# Fitting an antibody Fv to a DUF1797 family protein

The site on this target, a DUF1797 family protein from Limosilactobacillus, mixes two kinds of chemistry. Its largely helical surface presents leucines, isoleucines and phenylalanines beside aspartates and glutamates. A binder has to cover the nonpolar side chains while leaving nearby carboxylates with either water or a polar partner.

Target sequence: MKESELLVIIRRLIAMQNNDSRDRQKRTFKKFGIPLCDVTYIHSREEFIFVRYRPYERFRFDDIDLVAIEVFNCLYDLENTF

Starting Fv: VH: QVQLQESGPGLVKPSETLSLTCTVSGFSVSSGVWHWVRQAPGKGLEWLGVIIHRGRTYYNTPFTSRLTISVDTSKNQFSLKLSSVTAADTAVYYCARSSLLALAHWGQGTLVTVSS VL: EIVLTQSPDFQSVTPKEKVTITCRASQSGNTPYHWYQQKPDQSPKLLIKHISELESGIPSRFSGSGSGTDFTLTINSLEAEDAATYYCQQIGVSTSTFGQGTKLEIK

Predicted structure:
């Protein structure tokens, strides 16, 4: 269960990097219809901005793996403590 | 271009702590996903653990009580400590960085022998 | 925990032939799977990521496929330089597993 969604997240993030129609590409990630975080990819800076909504946190990443891990933890790590 | 180099003692006595350092060039250690993998002579690859931002670590189950992975941002390094070693811990130790959660960048490896 | 079992453990092959190496997972998951090549006294080298995506700089004779619990690495026309040990890997957020390896030698 936990591991099965990681590839899906990675492919979504890659799609954001590959969509150069705009400088900024944003995607909101939800669970049970509730928005939990969002990711913005900025093509001109080659970086991701990750925002967790609860608790509020904002990180800048230039490594897609770190973004994928944060999204996964936000969506699927509800039962595990940091 | 990211480059990784392992360093540390090649010989460790039984019951002592194996300590290795991976020096990272061409990328900030604070911004990556860093792995340790080992390979006993003539054997396959064994994943040991990973460290990510804010010092979060995940260890392979057999090593959870003995393994510590840490980061030194001032030296751009990450490290492995494996306590209470035995001959079974003799191996080539590799540091690696994942990209798209595949281990795309590897150090050249360092042999550590556990022997009296 | 997922156990990866490769087949065969060892194979002696003739150049130019097609080689198939399999990797079977003990349980199904939608997790990343990768293939590595390791030559004697060298670090492993990433060949194929995410089941079927060829890593940059890897010859097109290498390909990967699979789904569910069964994954395959194919070398369509074996070259002498392909003599090596091959590993499959499953990787998640908190854990990773390698297969036991498949050694290929040239006849």
């Amino acid at each position: 269960m936990k591991e099965s969604e990681l590839l899906v997240i990675i492919r979504r993030l890659i799609a954001m990097q590959n969509n150069d129609s705009r400088d900024r590409q944003k995607r909101t990630f939800k669970k049970f219809g509730i928005p939990l975080c969002d990711v913005t990819y900025i093509h001109s800076r080659e970086e991701f901005i990750f925002v967790r909504y609860r608790p509020y946190e904002r990180f800048r990443f230039d490594d897609i793996d770190l973004v994928a891990i944060e999204v996964f933890n936000c969506l699927y790590d509800l039962e595990n403590t940091f | 271009q990211v480059q990784l180099q392992e360093s540390g003692p090649g010989l460790v006595k039984p019951s002592e702590t194996l300590s290795l350092t991976c020096t990272v060039s061409g990328f900030s250690v604070s911004s990556g996903v860093w792995h340790w993998v080992r390979q006993a002579p003539g054997k396959g690859l064994e994943w040991l653990g990973v460290i990510i931002h804010r010092g979060r670590t995940y260890y392979n189950t057999p090593f959870t009580s003995r393994l510590t992975i840490s980061v030194d941002t001032s030296k751009n390094q990450f490290s492995l400590k494996l306590s209470s070693v035995t001959a079974a811990d003799t191996a080539v130790y590799y540091c690696a960085r994942s990209s798209l959660l595949a281990l795309a960048h590897w150090g050249q490896g360092t042999l550590v022998t556990v022997s009296s | 925990e997922i156990v990866l079992t490769q087949s065969p453990d060892f194979q002696s092959v003739t150049p130019k032939e097609k080689v198939t190496i399999t990797c079977r997972a003990s349980q199904s998951g939608n997790t990343p799977y990768h293939w590595y090549q390791q030559k004697p006294d060298q670090s492993p080298k990433l060949l194929i990521k995410h089941i079927s995506e060829l890593e940059s700089g890897i010859p097109s004779r290498f390909s990967g496929s699979g789904s569910g619990t069964d994954f395959t690495l194919t070398i369509n026309s074996l070259e002498a330089e392909d003599a090596a040990t091959y590993y499959c890997q499953q990787i998640g957020v908190s854990t990773s597993t390698f297969g036991q390896g498949t050694k290929l030698e040239i006849k």

All structures and binding outcomes here are computed predictions, not measurements. Binder residues are marked HC (heavy chain) or LC (light chain), and numbering runs sequentially along each chain. Each variant is built on, and compared with, the best design so far, called the baseline.

At the start, the third heavy-chain binding loop, CDR-H3, meets target Asp63, Asp65 and nearby aliphatic residues. CDR-H2 covers target Leu66, Ile69 and Glu70, while the light chain reaches target Leu6, Leu7 and Phe72.

## 1. HC Ser31Asn/Gly32Ala

The HC Ser31Asn/Gly32Ala variant is predicted to gain affinity and becomes the baseline. Before and after, both CDR-H1 positions only graze target Asp63 and Leu66, with HC position 31 also near target Asp62. These contacts do not explain the gain. Alanine may stiffen the loop, but neither edit is tested alone.

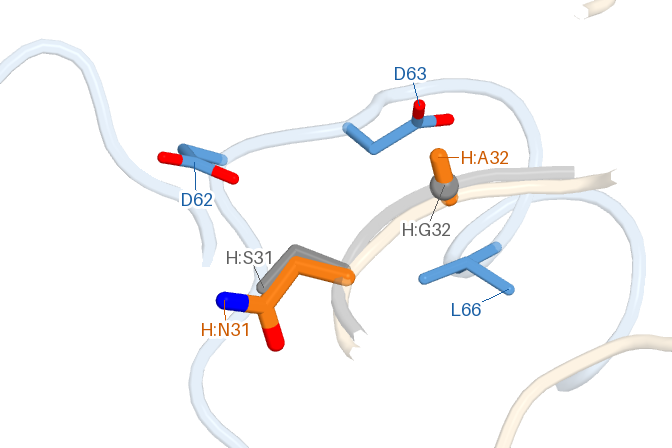
HC Ser31Asn/Gly32Ala, with old side chains in gray, new ones in orange, and target Asp62, Asp63 and Leu66 in blue. Dashes in these pictures mark polar contacts in a single prediction; some don't hold up in repeat predictions, and the text doesn't count them.

## 2. HC Leu101His/LC Gly92Met

There is reason to expect that HC Leu101His/LC Gly92Met makes binding much weaker, so the baseline stays. HC Leu101 in CDR-H3 lies against target Leu6, Ile10 and Asp65, and its backbone hydrogen-bonds to that aspartate. LC Gly92 in CDR-L3 just brushes target Leu6.

The variant cannot be placed reliably, leaving its contacts unknown. A polar imidazole may suit the leucine's oily surroundings poorly, or methionine may crowd the space beside the former glycine.

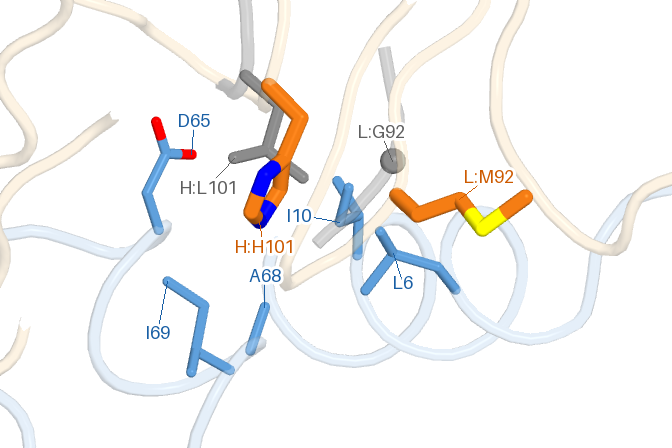
HC Leu101His/LC Gly92Met with target Leu6, Ile10, Asp65, Ala68 and Ile69.

## 3. HC Ser98Ala

The model says HC Ser98Ala leaves the interface about as strong as before, and the edit is not kept. The CDR-H3 serine hydrogen-bonds to target Asp65, which alanine hardly reaches. The backbone bond from HC Ser99 to that aspartate also goes, as does the contact between HC Val33 and target Ile69. These interactions appear dispensable, perhaps because the backbones of HC Leu100 and HC Leu101 still serve the carboxylate.

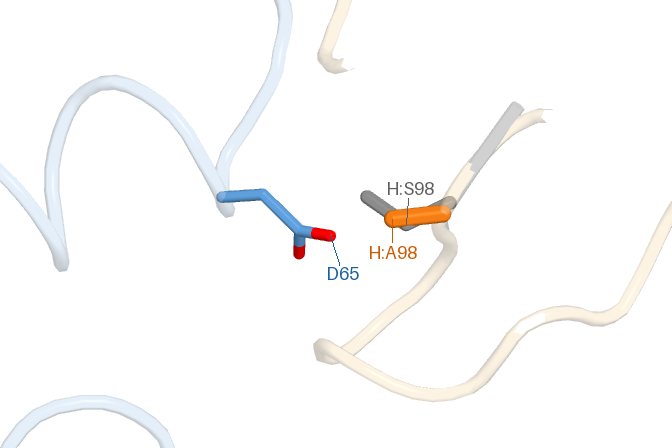
HC Ser98Ala beside target Asp65.

## 4. LC Thr31Arg/Thr95Gln

If the binder undergoes LC Thr31Arg/Thr95Gln, its complex is expected to form less readily, so both threonines stay. LC Thr31 in CDR-L1 skims target Ser4, and LC Thr95 in CDR-L3 has no consistent partner on the target. The variant's pose is uncertain, and such sparse original contacts do not account for the loss.

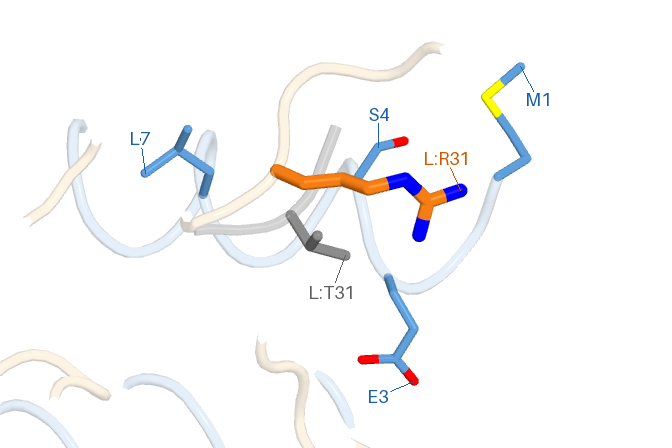
LC Thr31Arg with target Met1, Glu3, Ser4 and Leu7.

## 5. HC Arg97Lys/LC Val93Met

Where HC Arg97Lys/LC Val93Met is made, predicted affinity slips, and the pair is dropped. HC Arg97 in CDR-H3 forms a salt bridge with target Asp63, while LC Val93 in CDR-L3 nestles among target Leu6, Ile69 and Phe72.

No dependable pose emerges. Lysine keeps the charge but changes its reach, and methionine replaces a compact branch with a long, flexible chain. This variant cannot separate the two effects.

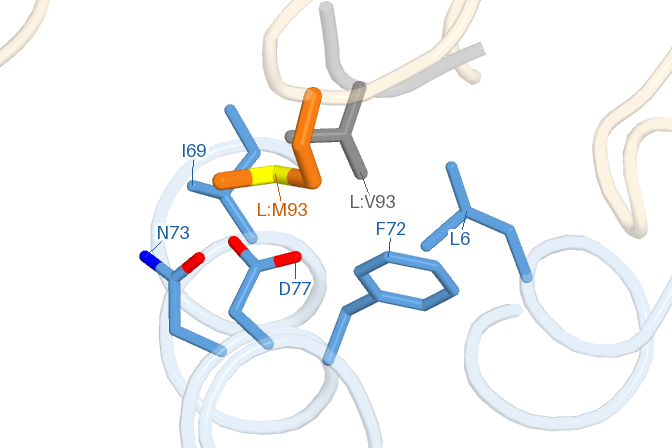
LC Val93Met with target Leu6, Ile69, Phe72, Asn73 and Asp77.

## 6. HC Arg54Ala/LC Val93Tyr

Once HC Arg54Ala/LC Val93Tyr is introduced, the Fv is modelled to bind more loosely, and the baseline stands. HC Arg54 in CDR-H2 pairs with target Glu57 and rests on target Phe59. Alanine has neither the charge nor the length for that role. Tyrosine, meanwhile, may be too large for the nonpolar cluster around LC Val93. Either could matter, and there is no trustworthy placement to distinguish them.

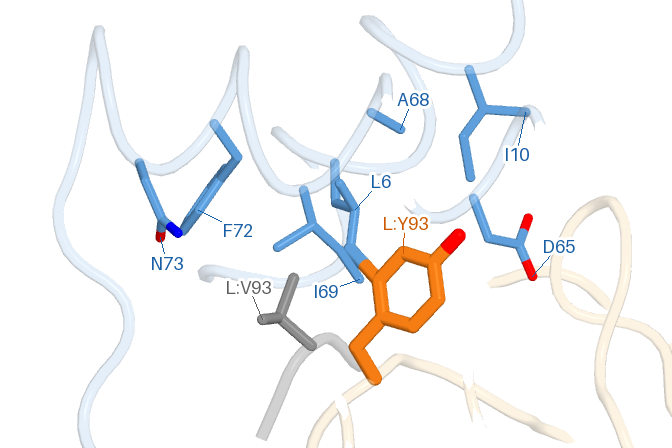
LC Val93Tyr with target residues including Leu6, Ile69 and Phe72.

## 7. HC Ala32Gly/Ile52Tyr

The HC Ala32Gly/Ile52Tyr variant is predicted to lose a great deal of affinity and is discarded. The first edit restores the starting glycine at a position in marginal contact with target Asp63 and Leu66. The second puts a phenol ring in CDR-H2, where isoleucine sits against target Ile69. The new contacts are unresolved, leaving both loop flexibility and crowding as possible causes.

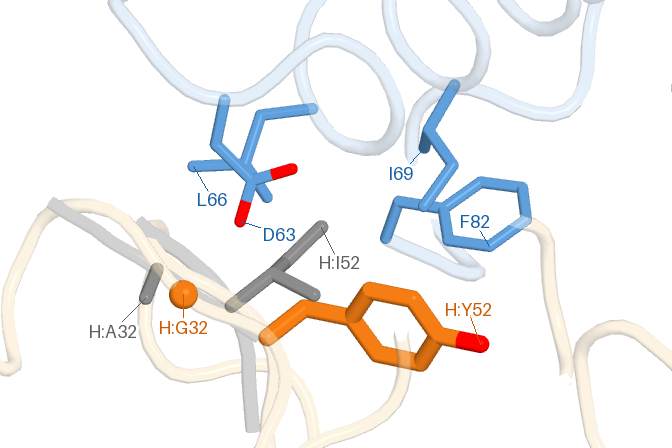
HC Ala32Gly/Ile52Tyr with target Asp63, Leu66, Ile69 and Phe82.

## 8. HC Ile52Tyr

HC Ile52Tyr alone is expected to make binding much weaker, so isoleucine stays. Again the model finds no convincing pose. Because HC Ala32 is retained, tyrosine is sufficient for a large predicted loss. The contact with target Ile69 probably depends on a compact aliphatic shape that a broad ring cannot reproduce.

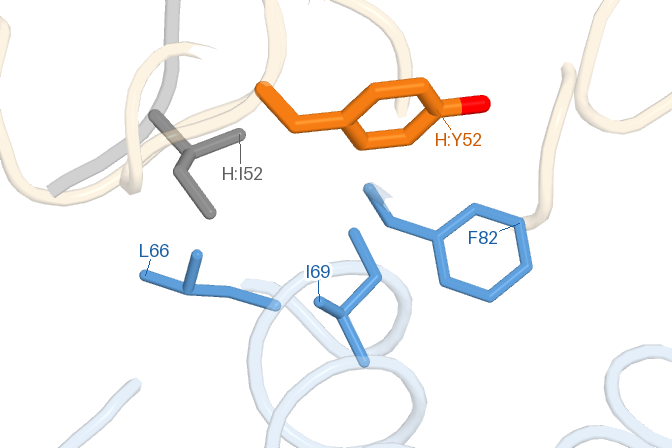
HC Ile52Tyr with target Leu66, Ile69 and Phe82.

## 9. LC His50Trp/Ile91Trp

The model says LC His50Trp/Ile91Trp weakens the interface, and neither edit is carried forward. In this baseline, LC His50 in CDR-L2 lightly touches target Ile10, and LC Ile91 in CDR-L3 does the same at target Leu6. Light contact need not mean spare room, and two indoles may be more than this region accepts. With the pose uncertain, that remains an inference.

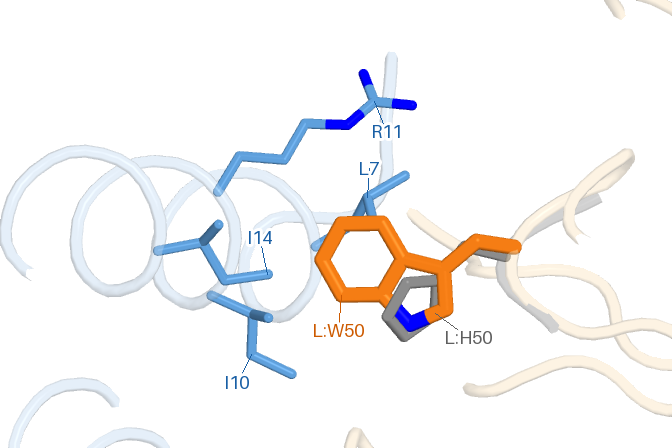
LC His50Trp with target Leu7, Ile10, Arg11 and Ile14.

## 10. HC Leu100Tyr

If the binder undergoes HC Leu100Tyr, its complex is predicted to form far more readily, making this the new baseline. Like leucine, the CDR-H3 tyrosine lies against target Ile14 and Ile64 and bonds through its backbone to target Asp65. It also adds a hydrogen bond to target Gln17. The ring seems suited to covering the isoleucines while carrying a hydroxyl out to their polar border.

Elsewhere, LC Pro32 gains contact with target Leu7, and LC His50 settles against target Ile10 and makes a backbone hydrogen bond to target Arg11. HC His53 loses contact with target Phe59. Some of the gain may therefore come from a closer fit of the light chain.

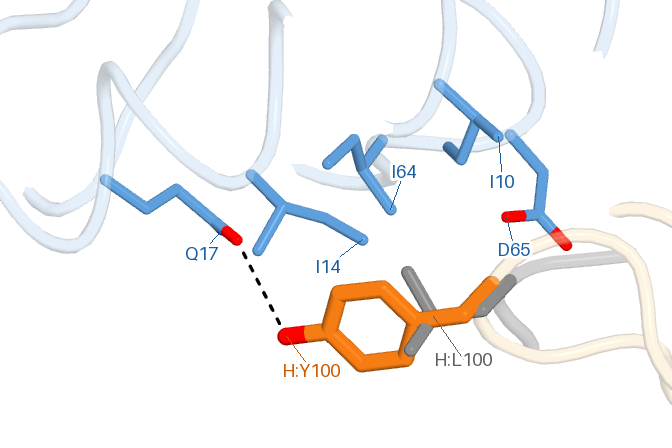
HC Leu100Tyr with target Ile10, Ile14, Gln17, Ile64 and Asp65.

## 11. HC Ser99Thr/Leu101Lys

Where HC Ser99Thr/Leu101Lys is made, computed affinity falls steeply, and the baseline is unchanged. Both original residues offer backbone hydrogen bonds to target Asp65, and the leucine also covers target Leu6 and Ile10.

The variant has no reliable pose. Burying lysine's charge there would probably be costly, which fits the histidine result in variant 2. Both variants carry a second edit, however, and here threonine could disturb the loop.

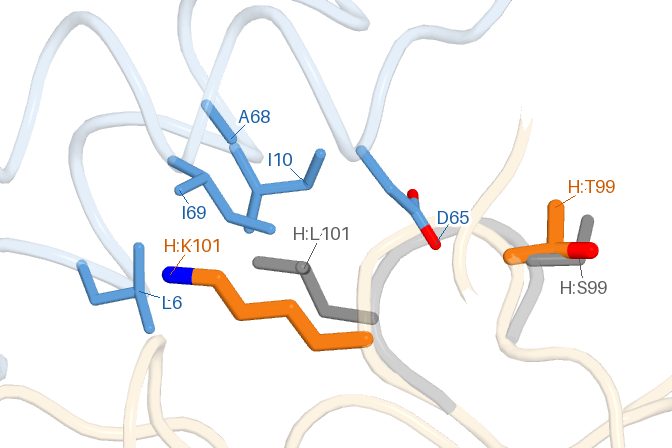
HC Ser99Thr/Leu101Lys laid onto the baseline pose, with target Leu6, Ile10, Asp65, Ala68 and Ile69.

## 12. HC Ile52Leu/Arg54Lys

Once HC Ile52Leu/Arg54Lys is in place, the Fv is predicted to bind far more loosely, and the pair is set aside. In this baseline HC Ile52 contacts both target Leu66 and Ile69, whereas leucine keeps only the latter. At HC position 54, arginine and lysine alike rest on target Phe59. The overall pose also shifts.

Moving the branch point at HC position 52 may spoil a close fit, consistent with its sensitivity to tyrosine, although lysine could contribute.

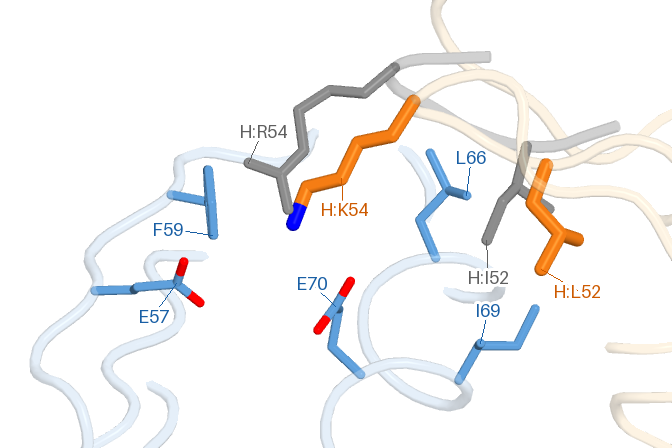
HC Ile52Leu/Arg54Lys with target Glu57, Phe59, Leu66, Ile69 and Glu70.

## 13. LC His50Tyr

The LC His50Tyr variant is expected to lose affinity, so histidine remains. Both rings contact target Leu7 and Ile10, but the variant lacks the backbone hydrogen bond to target Arg11, and HC Ile52 comes away from target Leu66. The larger ring may nudge the Fv out of register, which would also fit the tryptophan-containing variant 9.

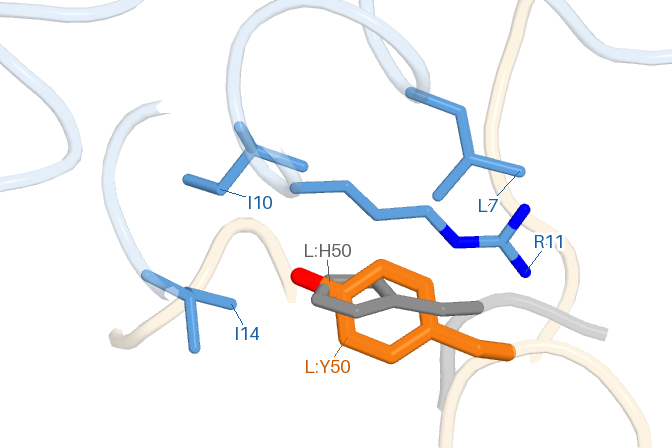
LC His50Tyr with target Leu7, Ile10, Arg11 and Ile14.

## 14. HC Ser98Thr/LC Pro32Leu

There is reason to expect that HC Ser98Thr/LC Pro32Leu makes binding stronger, and both edits enter the baseline. Threonine preserves serine's hydrogen bond to target Asp65. In CDR-L1, leucine covers target Leu6 and Leu7, as proline does.

The contacts change elsewhere. LC Asn30 gains a hydrogen bond to the backbone of target Glu5, and LC Glu53 forms a salt bridge with target Arg11. Lost are the bonds from the HC Ser99 backbone to target Asp65 and from HC Tyr100 to target Gln17, along with LC His50's packing against target Ile10. A resettled light chain may outweigh these losses, but neither edit can take sole credit.

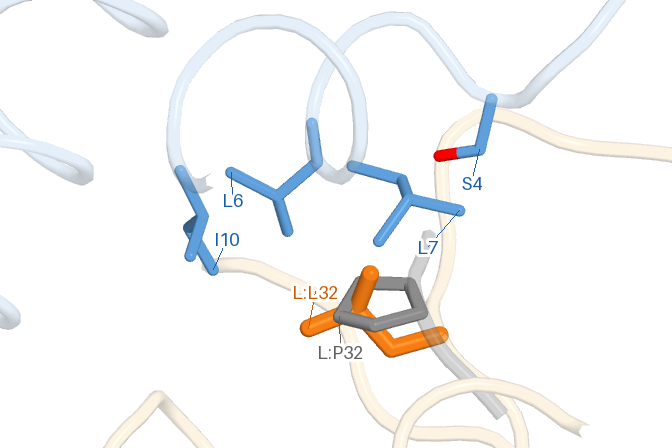
LC Pro32Leu with target Ser4, Leu6, Leu7 and Ile10.

## 15. HC Arg97Lys

The model says HC Arg97Lys leaves binding about the same, and the baseline keeps arginine. Its salt bridge with target Asp63 gives way to a glancing contact from lysine, suggesting that the bridge adds little net stability. This points to LC Val93Met as the likelier liability in variant 5, though the baseline has changed since then.

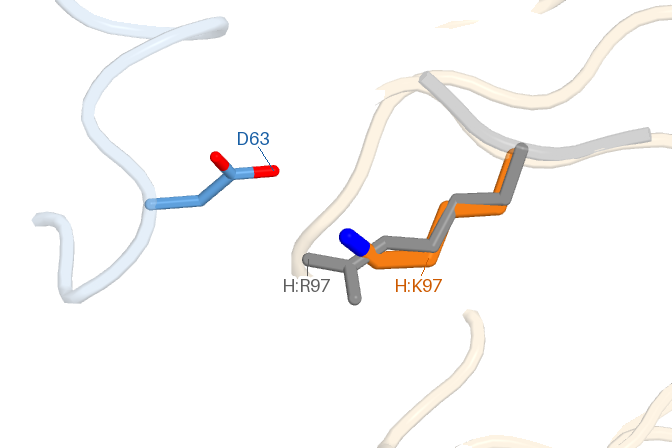
HC Arg97Lys beside target Asp63.

## The resulting design

The best design is variant 14, which carries HC Ser31Asn/Gly32Ala/Ser98Thr/Leu100Tyr and LC Pro32Leu. It is predicted to bind far better than the starting Fv, with a confidently modelled interface.

Final Fv: VH: QVQLQESGPGLVKPSETLSLTCTVSGFSVSNAVWHWVRQAPGKGLEWLGVIIHRGRTYYNTPFTSRLTISVDTSKNQFSLKLSSVTAADTAVYYCARTSYLALAHWGQGTLVTVSS VL: EIVLTQSPDFQSVTPKEKVTITCRASQSGNTLYHWYQQKPDQSPKLLIKHISELESGIPSRFSGSGSGTDFTLTINSLEAEDAATYYCQQIGVSTSTFGQGTKLEIK

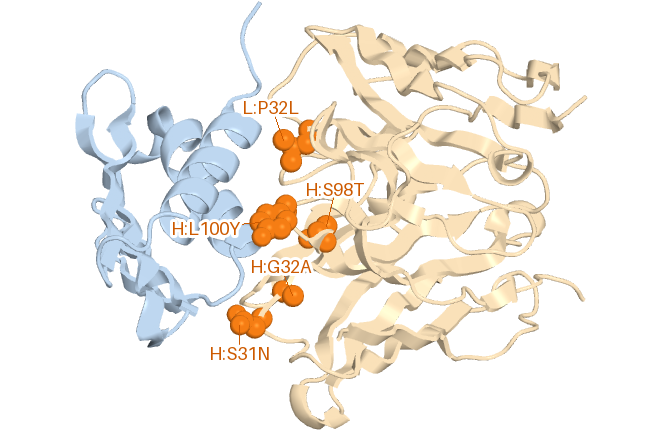
The whole final complex, with the target in pale blue, the binder in pale orange and side chains that differ from the start as orange spheres.

## What this target wants

The predictions favor a CDR-H3 that offers backbone hydrogen bonds to target Asp65 while covering the hydrophobic residues around it. Leucine at HC position 101 suits target Leu6 and Ile10. Tyrosine at HC position 100, over target Ile14 and Ile64, is the clearest single gain, although its bond to target Gln17 does not persist.

Around this center, they favor isoleucine at HC position 52 against target Leu66 and Ile69, valine at LC position 93 among target Leu6, Ile69 and Phe72, and histidine at LC position 50 beside target Leu7. LC Leu32 with HC Thr98, and HC Asn31 with HC Ala32, are supported only as pairs. HC His53 and LC Glu53 supply polar partners for target Glu70 and Arg11, respectively, but neither is varied. The hydroxyl at HC position 98 and the salt bridge from HC Arg97 each appear optional.

The predictions argue most directly against tyrosine at HC position 52 or LC position 50. Paired edits also caution against polar or charged residues at HC position 101, larger ones at LC position 93, and even conservative swaps in CDR-H2, where shape seems to matter as much as chemical class.